# Designing a minibinder against a bacterial DinB-like domain

The target was a DinB-like domain-containing protein from bacteria. The site posed a mixed chemical problem: greasy leucine and tryptophan surfaces lay close to histidines, glutamines and positively charged side chains. A binder there had to fill the nonpolar patches without leaving its polar groups poorly matched. The starting point was a 63-residue helical minibinder, altered one step at a time, with each variant compared against the best design so far, the baseline. Every structure and ranking here was computed from models, and none of the predicted effects on binding has been tested in the laboratory.

Target sequence: MTIRPIRPKSRSSRLDNSVATEPPTEASVSPELITLNKMIDQAFDHKSWHGTNLKGSIKGITAREAAWRPNREGHNIWEIVVHSAYWKYAVVRRLLSEKRGSFPIKGSNWFVRPSAGMSEAEWKTDLRLLLDLHAKLKRVISELTSKDLAMIAPGSKVRNVDLLTGIAAHDLYHAGQIQLLKRLHSSSGKLPV

Starting binder sequence: MLRYSDEFLDWVFENGGEEVKALAEAFGFPVDEDLPKNPAFRRVLSAFLGSEFDEFFERLFFR

Predicted starting complex, target first:
């Protein structure tokens, strides 16, 4: 799948800058974009005062640890990783006004993992998917303007700025969940039946 | 009724260590000997483990 340009055609056709007097003072100095980038970075792979980020939470985890779950009702770390990748894809797709269907795993939201066995190769592939989608999200954000942040993407109920604050919060929530699962895994020999 | 059994949540309290304490502090619960029995915190712990806060985000952003 080819990465599409961040500037959808609807911007040029619907936002006629020939209406004079308004200089294009876009994006690069926007305090909102600076803050959003900081939030997204700190939620995923940058240090912050509040501790663990998503990438840090999964550092050094093997397929065996990722596949472990404390009970049948909950998700394991592996499923949380793919779920997190899916929601980065979902935000990117909305920001680019792209159609559904380009996520490489069939389904949506939650995906059963492991899918065929406890393969380190399969685990590494899913980790790469998360990293690649986060990198794509960061590239898309780097092309946004202040006007883009106020818009509501097709298929969304909220402004683009709210999608971006939300995806950062989503990363932190799952990072915390993963840290708890790692702690519980180390005690799994005492799990009640 | 909680998503998880009382026995399972008790096990999480016994073995979740600092991660459970941090969750309690984030939601404003006192971290004392009564915390494992606090019904409101048990609901928070159950929701956190079950990804129920994630379902709330989904309703806000993508319906």
């Amino acid at each position: 799948m080819t990465i599409r340009p961040i500037r959808p055609k609807s911007r040029s056709s619907r936002l006629d800058n020939s209406v004079a007097t308004e200089p294009p003072t876009e994006a690069s100095v926007s305090p909102e974009l600076i803050t959003l980038n900081k939030m997204i970075d700190q939620a995923f792979d940058h240090k912050s005062w509040h501790g663990t980020n998503l990438k840090g939470s999964i550092k050094g985890i093997t397929a065996r640890e990722a596949a472990w779950r404390p009970n049948r009702e909950g998700h394991n770390i592996w499923e949380i990783v793919v779920h997190s990748a899916y929601w980065k894809y979902a935000v990117v797709r909305r920001l680019l006004s792209e159609k559904r269907g380009s996520f490489p795993i069939k389904g949506s939201n939650w995906f059963v993992r492991p899918s065929a066995g406890m393969s380190e190769a399969e685990w590494k592939t899913d980790l790469r998917l998360l990293l690649d989608l986060h990198a794509k999200l960061k590239r898309v954000i780097s092309e946004l303007t202040s006007k883009d942040l106020a818009m509501i993407a097709p298929g969304s109920k909220v402004r683009n700025v709210d999608l971006l604050t939300g995806i950062a919060a989503h990363d932190l929530y799952h990072a915390g969940q993963i840290q708890l699962l790692k702690r519980l895994h180390s005690s799994s020999g005492k799990l009640p039946v | 009724m909680l998503r998880y059994s009382d026995e399972f949540l008790d096990w999480v309290f016994e073995n979740g260590g600092e991660e459970v304490k941090a969750l309690a502090e984030a939601f404003g619960f006192p971290v004392d000997e009564d915390l494992p029995k606090n019904p409101a915190f048990r609901r928070v712990l159950s929701a956190f483990l079950g990804s129920e806060f994630d379902e709330f985000f989904e309703r806000l952003f993508f319906r």

## 1. Val12Ala

Val12, in the binder's first helix, rested against the target's Leu184. The change to alanine kept the position nonpolar but shortened the side chain. The variant ranked worse than the baseline, which stayed as it was. Its modelled interface was too uncertain for contacts to be read. A likely reason is size: alanine has less surface to offer a leucine.

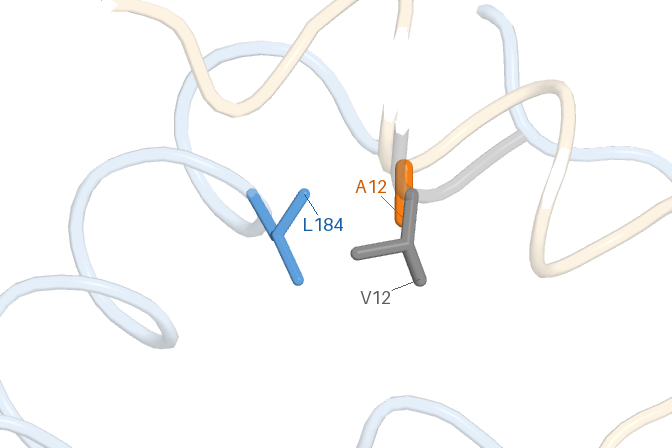
Val12Ala beside the target's Leu184, with the old side chain in gray, the new one in orange and the target in blue. The close-ups each come from a single predicted structure, whose polar contacts are dashed; only those that persist from model to model count as bonds in the text.

## 2. Tyr4Thr

Tyr4 sat in the loop before the first helix and lay against the target's Asn71. Threonine is smaller, and it has a hydroxyl group but no ring. This change is expected to hurt: the variant ranked below the baseline, which was kept. No dependable placement emerged for Thr4. The loss of the broad aromatic side chain probably mattered.

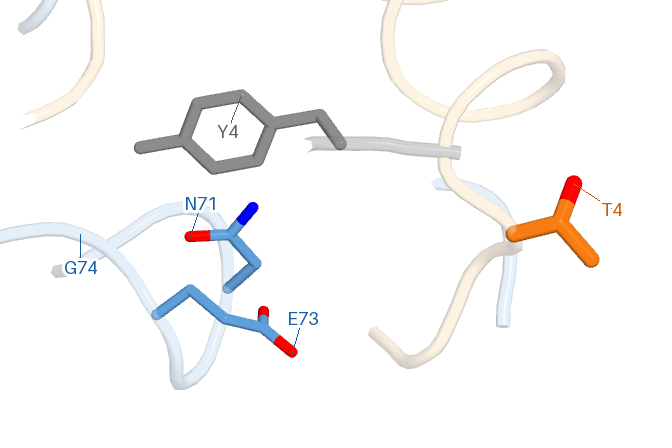
Tyr4Thr, laid onto the earlier design's pose, with the target's Asn71, Glu73 and Gly74.

## 3. Tyr4Arg

The same tyrosine, still touching the target's Asn71, was next exchanged for arginine, which is long and positively charged. Again the variant ranked worse, and the baseline did not move. The model gave no reliable contacts for Arg4. Since arginine is not small, length alone did not seem to be enough; what it shares with threonine is the lack of an aromatic ring.

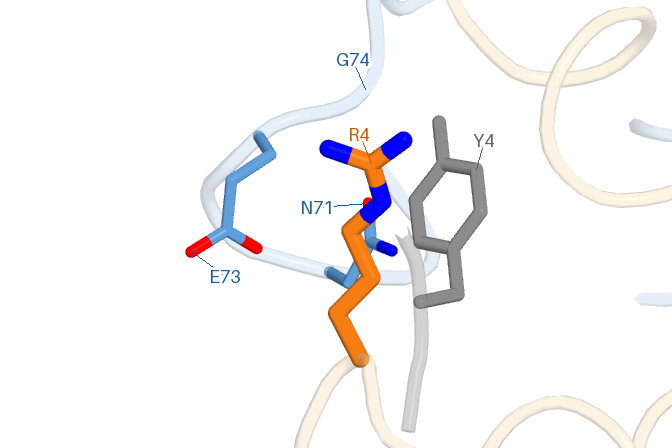
Tyr4Arg with the target's Asn71, Glu73 and Gly74.

## 4. Glu19Val and Phe61Lys

Two changes came together. Glu19, in helix 2, lay along the target's Gln179, Leu180 and Arg183, and became valine. Phe61, in helix 4, covered the target's Val158, Asp162, Leu163 and Gly166, and became lysine. The pair ranked worse and was not carried forward. Neither new residue could be placed with confidence. Valine removed a negative charge near Arg183, while lysine put a positive charge in a largely nonpolar pocket; either may have contributed, and the step cannot separate them.

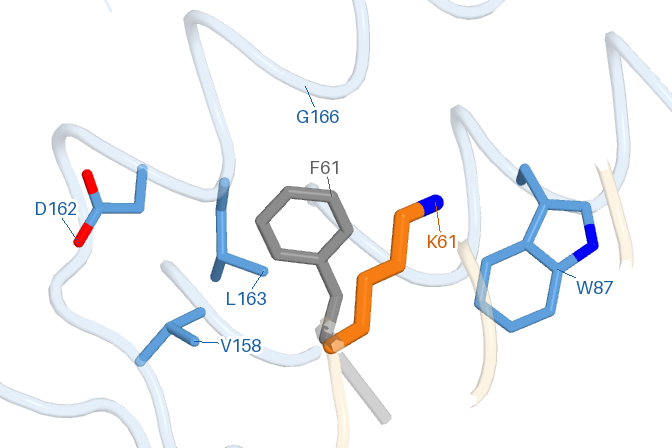
Phe61Lys with the target's Trp87, Val158, Asp162, Leu163 and Gly166.

## 5. Phe8Ile, Ala47Pro, Phe53Trp and Phe62Leu

This step spanned three helices. Phe8 touched the target's Pro70, Asn71 and Leu191; Ala47 made only marginal contact with Tyr173; Phe53 lay against Tyr173; and Phe62 met Trp87, Arg94 and Leu163. With all four replaced, the variant ranked far worse, so the baseline stood. The predicted interface was no longer trustworthy at any of these positions. Proline is a poor fit inside a helix, which may be part of the reason, but the four effects cannot be told apart.

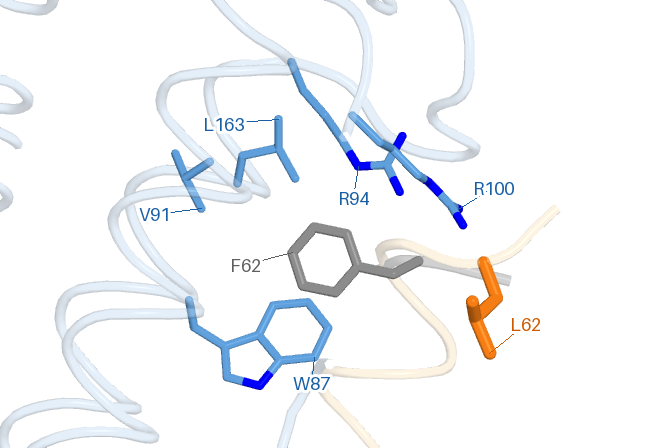
Phe62Leu with the target's Trp87, Val91, Arg94, Arg100 and Leu163.

## 6. Trp11Leu

Trp11, in helix 1, had one of the widest footprints in the design. It touched the target's Leu184, Ser187, Lys190, Leu191 and Pro192, and its side chain hydrogen-bonded to the backbone of Lys190. Leucine is nonpolar too, but smaller and without a ring. The single change ranked far worse and was dropped. The model offered no firm position for Leu11. The likely cause is the loss of a large aromatic surface.

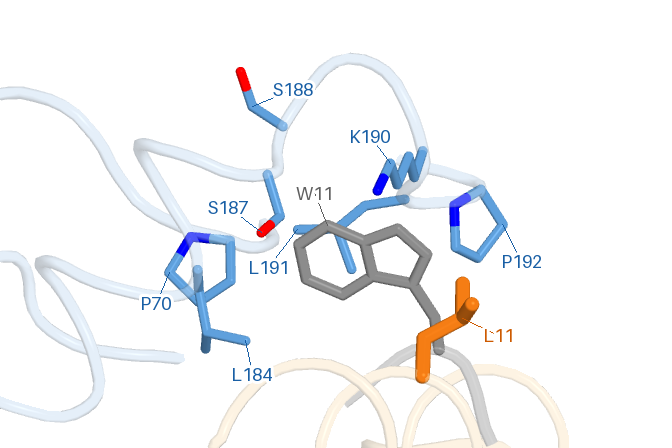
Trp11Leu with the target's Pro70, Leu184, Ser187, Ser188, Lys190, Leu191 and Pro192.

## 7. Phe62Met

Phe62, near the end of helix 4, was changed on its own to methionine, which is flexible and nonpolar. The phenylalanine had touched the target's Trp87, Arg94 and Leu163. The variant ranked about level with the baseline, which was retained. Met62 kept its contact with Trp87 but lost those with Arg94 and Leu163. Methionine is also sizeable and nonpolar, which may be why the exchange cost so little.

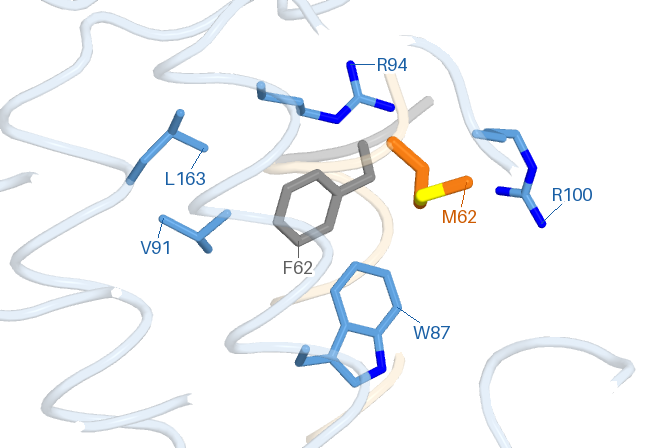
Phe62Met with the target's Trp87, Val91, Arg94, Arg100 and Leu163.

## 8. Ala47Leu, Leu49His, Phe62Val and Arg63Lys

Ala47 had only a marginal contact with the target's Tyr173. Leu49 touched Leu180, and its backbone hydrogen-bonded to Gln177. Phe62 covered Trp87, Arg94 and Leu163, while Arg63 reached Lys157. Changed together, they gave a variant that ranked far worse, and none was kept. Its contacts could not be resolved. Histidine is more polar than the leucine that had faced Leu180, and valine is smaller than phenylalanine; both are plausible contributors, neither proven.

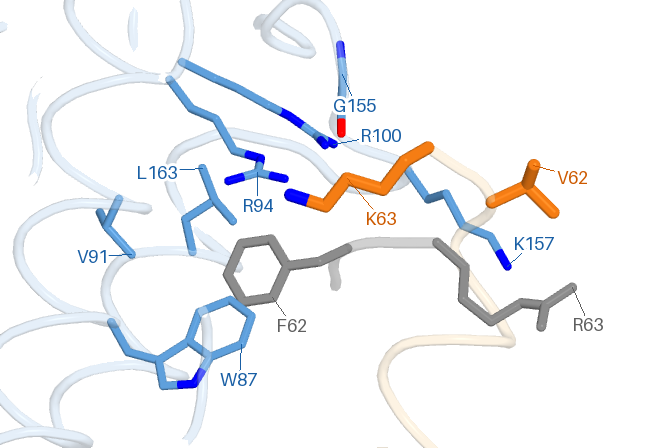
Phe62Val and Arg63Lys, laid onto the earlier design's pose, with the target's Trp87, Val91, Arg94, Arg100, Gly155, Lys157 and Leu163.

## 9. Glu19Asp, Leu45Ile, Phe48Leu and Phe62Glu

Glu19 lay along the target's Gln179, Leu180 and Arg183, and Leu45 just reached Leu180. Phe48 touched Tyr173, Gly176, Gln177 and Leu180, with backbone hydrogen bonds to Tyr173 and Gln177. Phe62 again faced Trp87, Arg94 and Leu163. The combination fell far below the baseline, which remained in place. No contacts could be assigned reliably. Placing a negative charge at position 62, against Trp87 and Leu163, is a reasonable suspect, though the other three changes may share the blame.

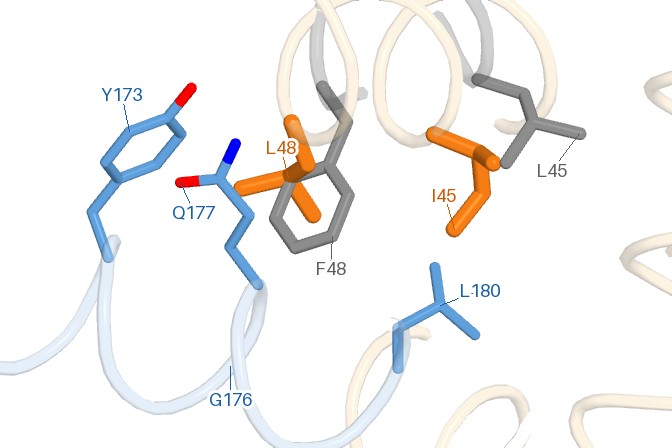
Phe48Leu and Leu45Ile with the target's Tyr173, Gly176, Gln177 and Leu180.

## 10. Phe48Met

Here Phe48, in helix 3, was changed alone. Its ring met the target's Tyr173, Gly176, Gln177 and Leu180, and its backbone hydrogen-bonded to Tyr173 and Gln177. Methionine is expected to hurt at this position: the variant ranked worse, and Phe48 stayed. The new side chain had no well-defined pose. Methionine is nonpolar and fairly large, so the missing aromatic ring is the likelier explanation.

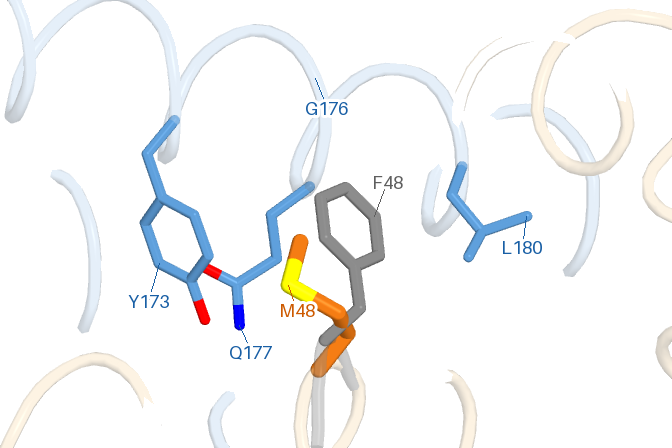
Phe48Met with the target's Tyr173, Gly176, Gln177 and Leu180.

## 11. Phe8Met

Phe8, in helix 1, filled a spot beside the target's Pro70, Asn71 and Leu191. Methionine replaced it as a single change. The result ranked worse than the baseline, which was left alone. Contacts for Met8 were too uncertain to describe. As at position 48, a flexible nonpolar chain did not seem to stand in for a flat ring.

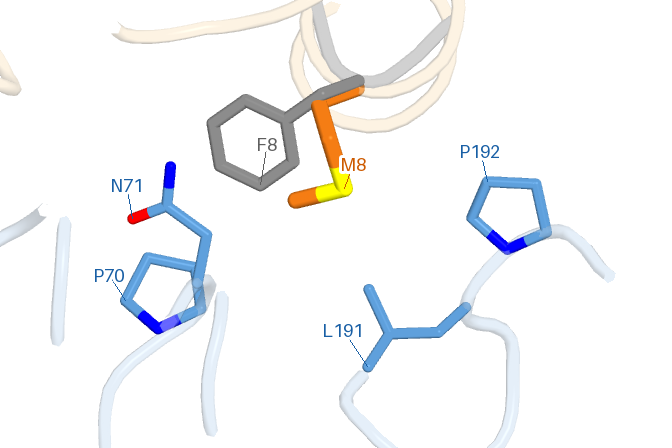
Phe8Met with the target's Pro70, Asn71, Leu191 and Pro192.

## 12. Glu58Ile

Glu58, in helix 4, lay against the target's Trp87 and hydrogen-bonded to Asn109. Isoleucine gave up both the charge and the hydrogen bond. The variant ranked better and became the new baseline. Ile58 still covered Trp87. Elsewhere, Arg3 gained a hydrogen bond to the backbone of Glu73, and Leu49 shifted from Leu180 toward Leu181 and Leu184. A nonpolar side chain probably suits Trp87 better than a charged one, by enough to outweigh the lost bond.

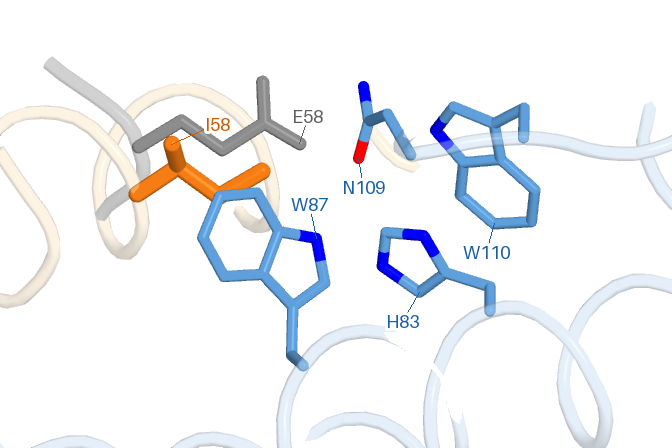
Glu58Ile with the target's His83, Trp87, Asn109 and Trp110.

## 13. Asp6Ser and Gly50Ser

Neither Asp6, in helix 1, nor Gly50, in helix 3, had a steady contact with the target. Both became serine, on top of Ile58. The pair ranked better and was carried forward. Ser6 still made no steady contact, Ser50 came only marginally near the target's His75 and Gln177, and Leu49 regained Leu180. These small differences do not clearly explain the gain, nor do they show which serine mattered.

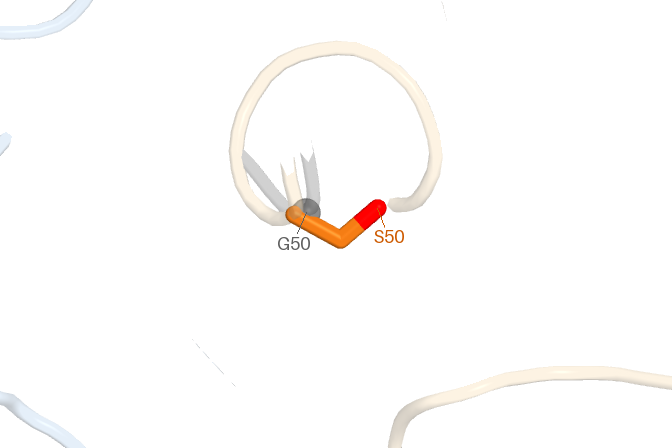
Gly50Ser, with no target residue close enough to be drawn.

## 14. Met1Gln, Phe13Leu, Phe53Leu and Leu60Arg

Met1 and Phe13 had no steady contact with the target. Phe53 lay against Tyr173, and Leu60 just reached Val158. The four changes together ranked better and joined the baseline. Leu53 kept the contact with Tyr173, Arg60 stayed at the margin of Val158, and Asp54 newly touched Tyr173. Leucine evidently could still cover Tyr173, but the contacts do not show which change brought the improvement.

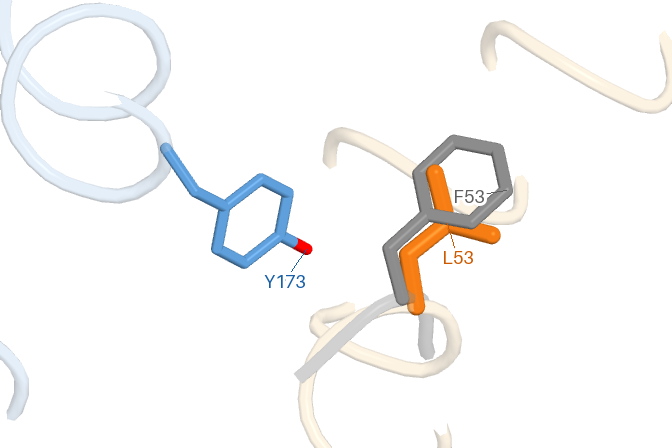
Phe53Leu with the target's Tyr173.

## 15. Ser46Asp

Ser46, in helix 3, had no steady contact with the target. Aspartate added a negative charge there. The variant ranked better, and Asp46 was taken into the baseline. The new side chain did not touch the target either. Two interactions nearby were in fact lost: the hydrogen bond from Ser51 to His75 and the contact between Asp54 and His83. The contacts therefore leave the gain unexplained.

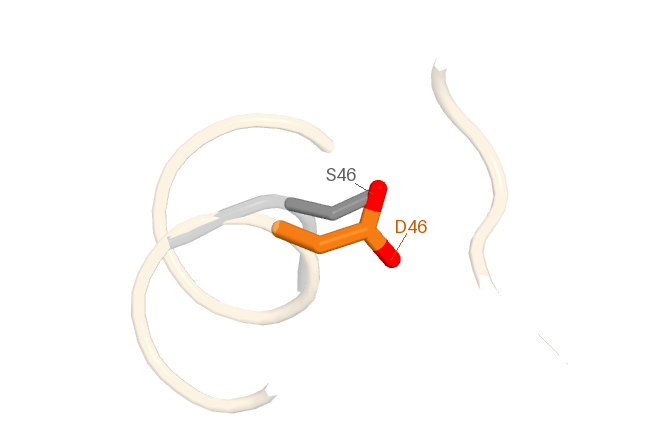
Ser46Asp, with no target residue close enough to be drawn.

## 16. Trp11Phe, Asn15Ala, Glu19Gln and Phe57Leu

Trp11 held its five contacts and its hydrogen bond to the backbone of Lys190. Asn15 touched Ser187. Glu19 lay along Gln179, Leu180 and Arg183, with a salt bridge to Arg183, and Phe57 met Gly166, Ala169 and His170. The four changes together ranked about the same, so the baseline was kept. Phe11 retained all five contacts but not the hydrogen bond. Ala15 formed a backbone hydrogen bond to Arg183, Gln19 lost its contact with Arg183, and Leu57 touched Ala169 and Tyr173. Phenylalanine's large aromatic side chain may explain why position 11 tolerated this change, though gains and losses could have cancelled out.

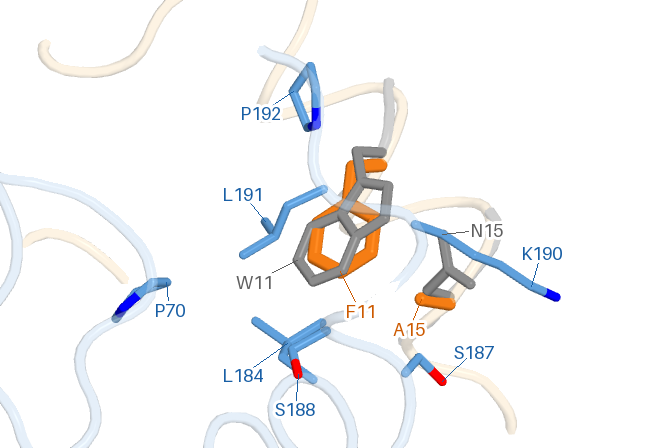
Trp11Phe and Asn15Ala with the target's Pro70, Leu184, Ser187, Ser188, Lys190, Leu191 and Pro192.

## The best design

The best design was the baseline reached with Ser46Asp. It carried Met1Gln, Asp6Ser, Phe13Leu, Ser46Asp, Gly50Ser, Phe53Leu, Glu58Ile and Leu60Arg, and it ranked far better than the start.

Best binder sequence: QLRYSSEFLDWVLENGGEEVKALAEAFGFPVDEDLPKNPAFRRVLDAFLSSELDEFFIRRFFR

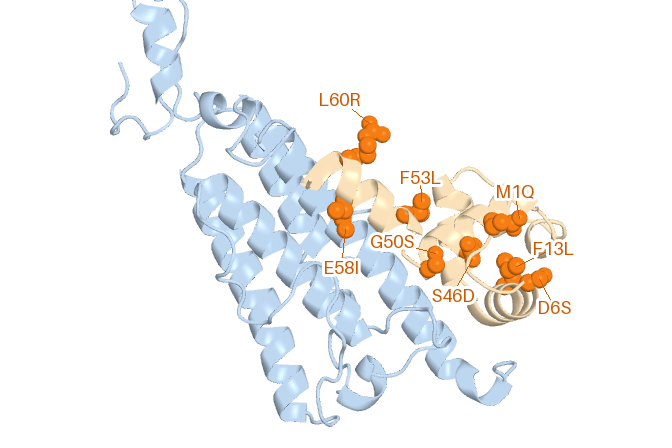
The whole final complex, with the target in pale blue, the binder in pale orange and the side chains that differ from the start as orange spheres.

## What this target wants from a binder

The predictions favored aromatic side chains at positions 4, 8 and 48, where every replacement tried ranked lower, alone or in a group. Position 11 also called for a large ring: leucine did badly, while phenylalanine was tolerated within a group. Val12 was worth keeping over the smaller alanine.

In helix 4, position 58 favored a nonpolar residue against the target's Trp87. Position 62 seemed to want a large nonpolar side chain; methionine matched phenylalanine, whereas leucine, valine and glutamate appeared only in groups that ranked far worse. Phe61 probably belongs there too, though lysine was tried only alongside another change. Leucine was acceptable at position 53. Asp54, never varied, was modelled with hydrogen bonds to the target's His83, His170 and His174, and is a sensible residue to keep.

Glu19 remains open, since valine, aspartate and glutamine were all tried only in company. The predictions advise against trimming the aromatic contacts or putting charge into the nonpolar pockets. They also suggest that residues outside the interface deserve attention, as changes there accompanied several gains that the contacts could not explain.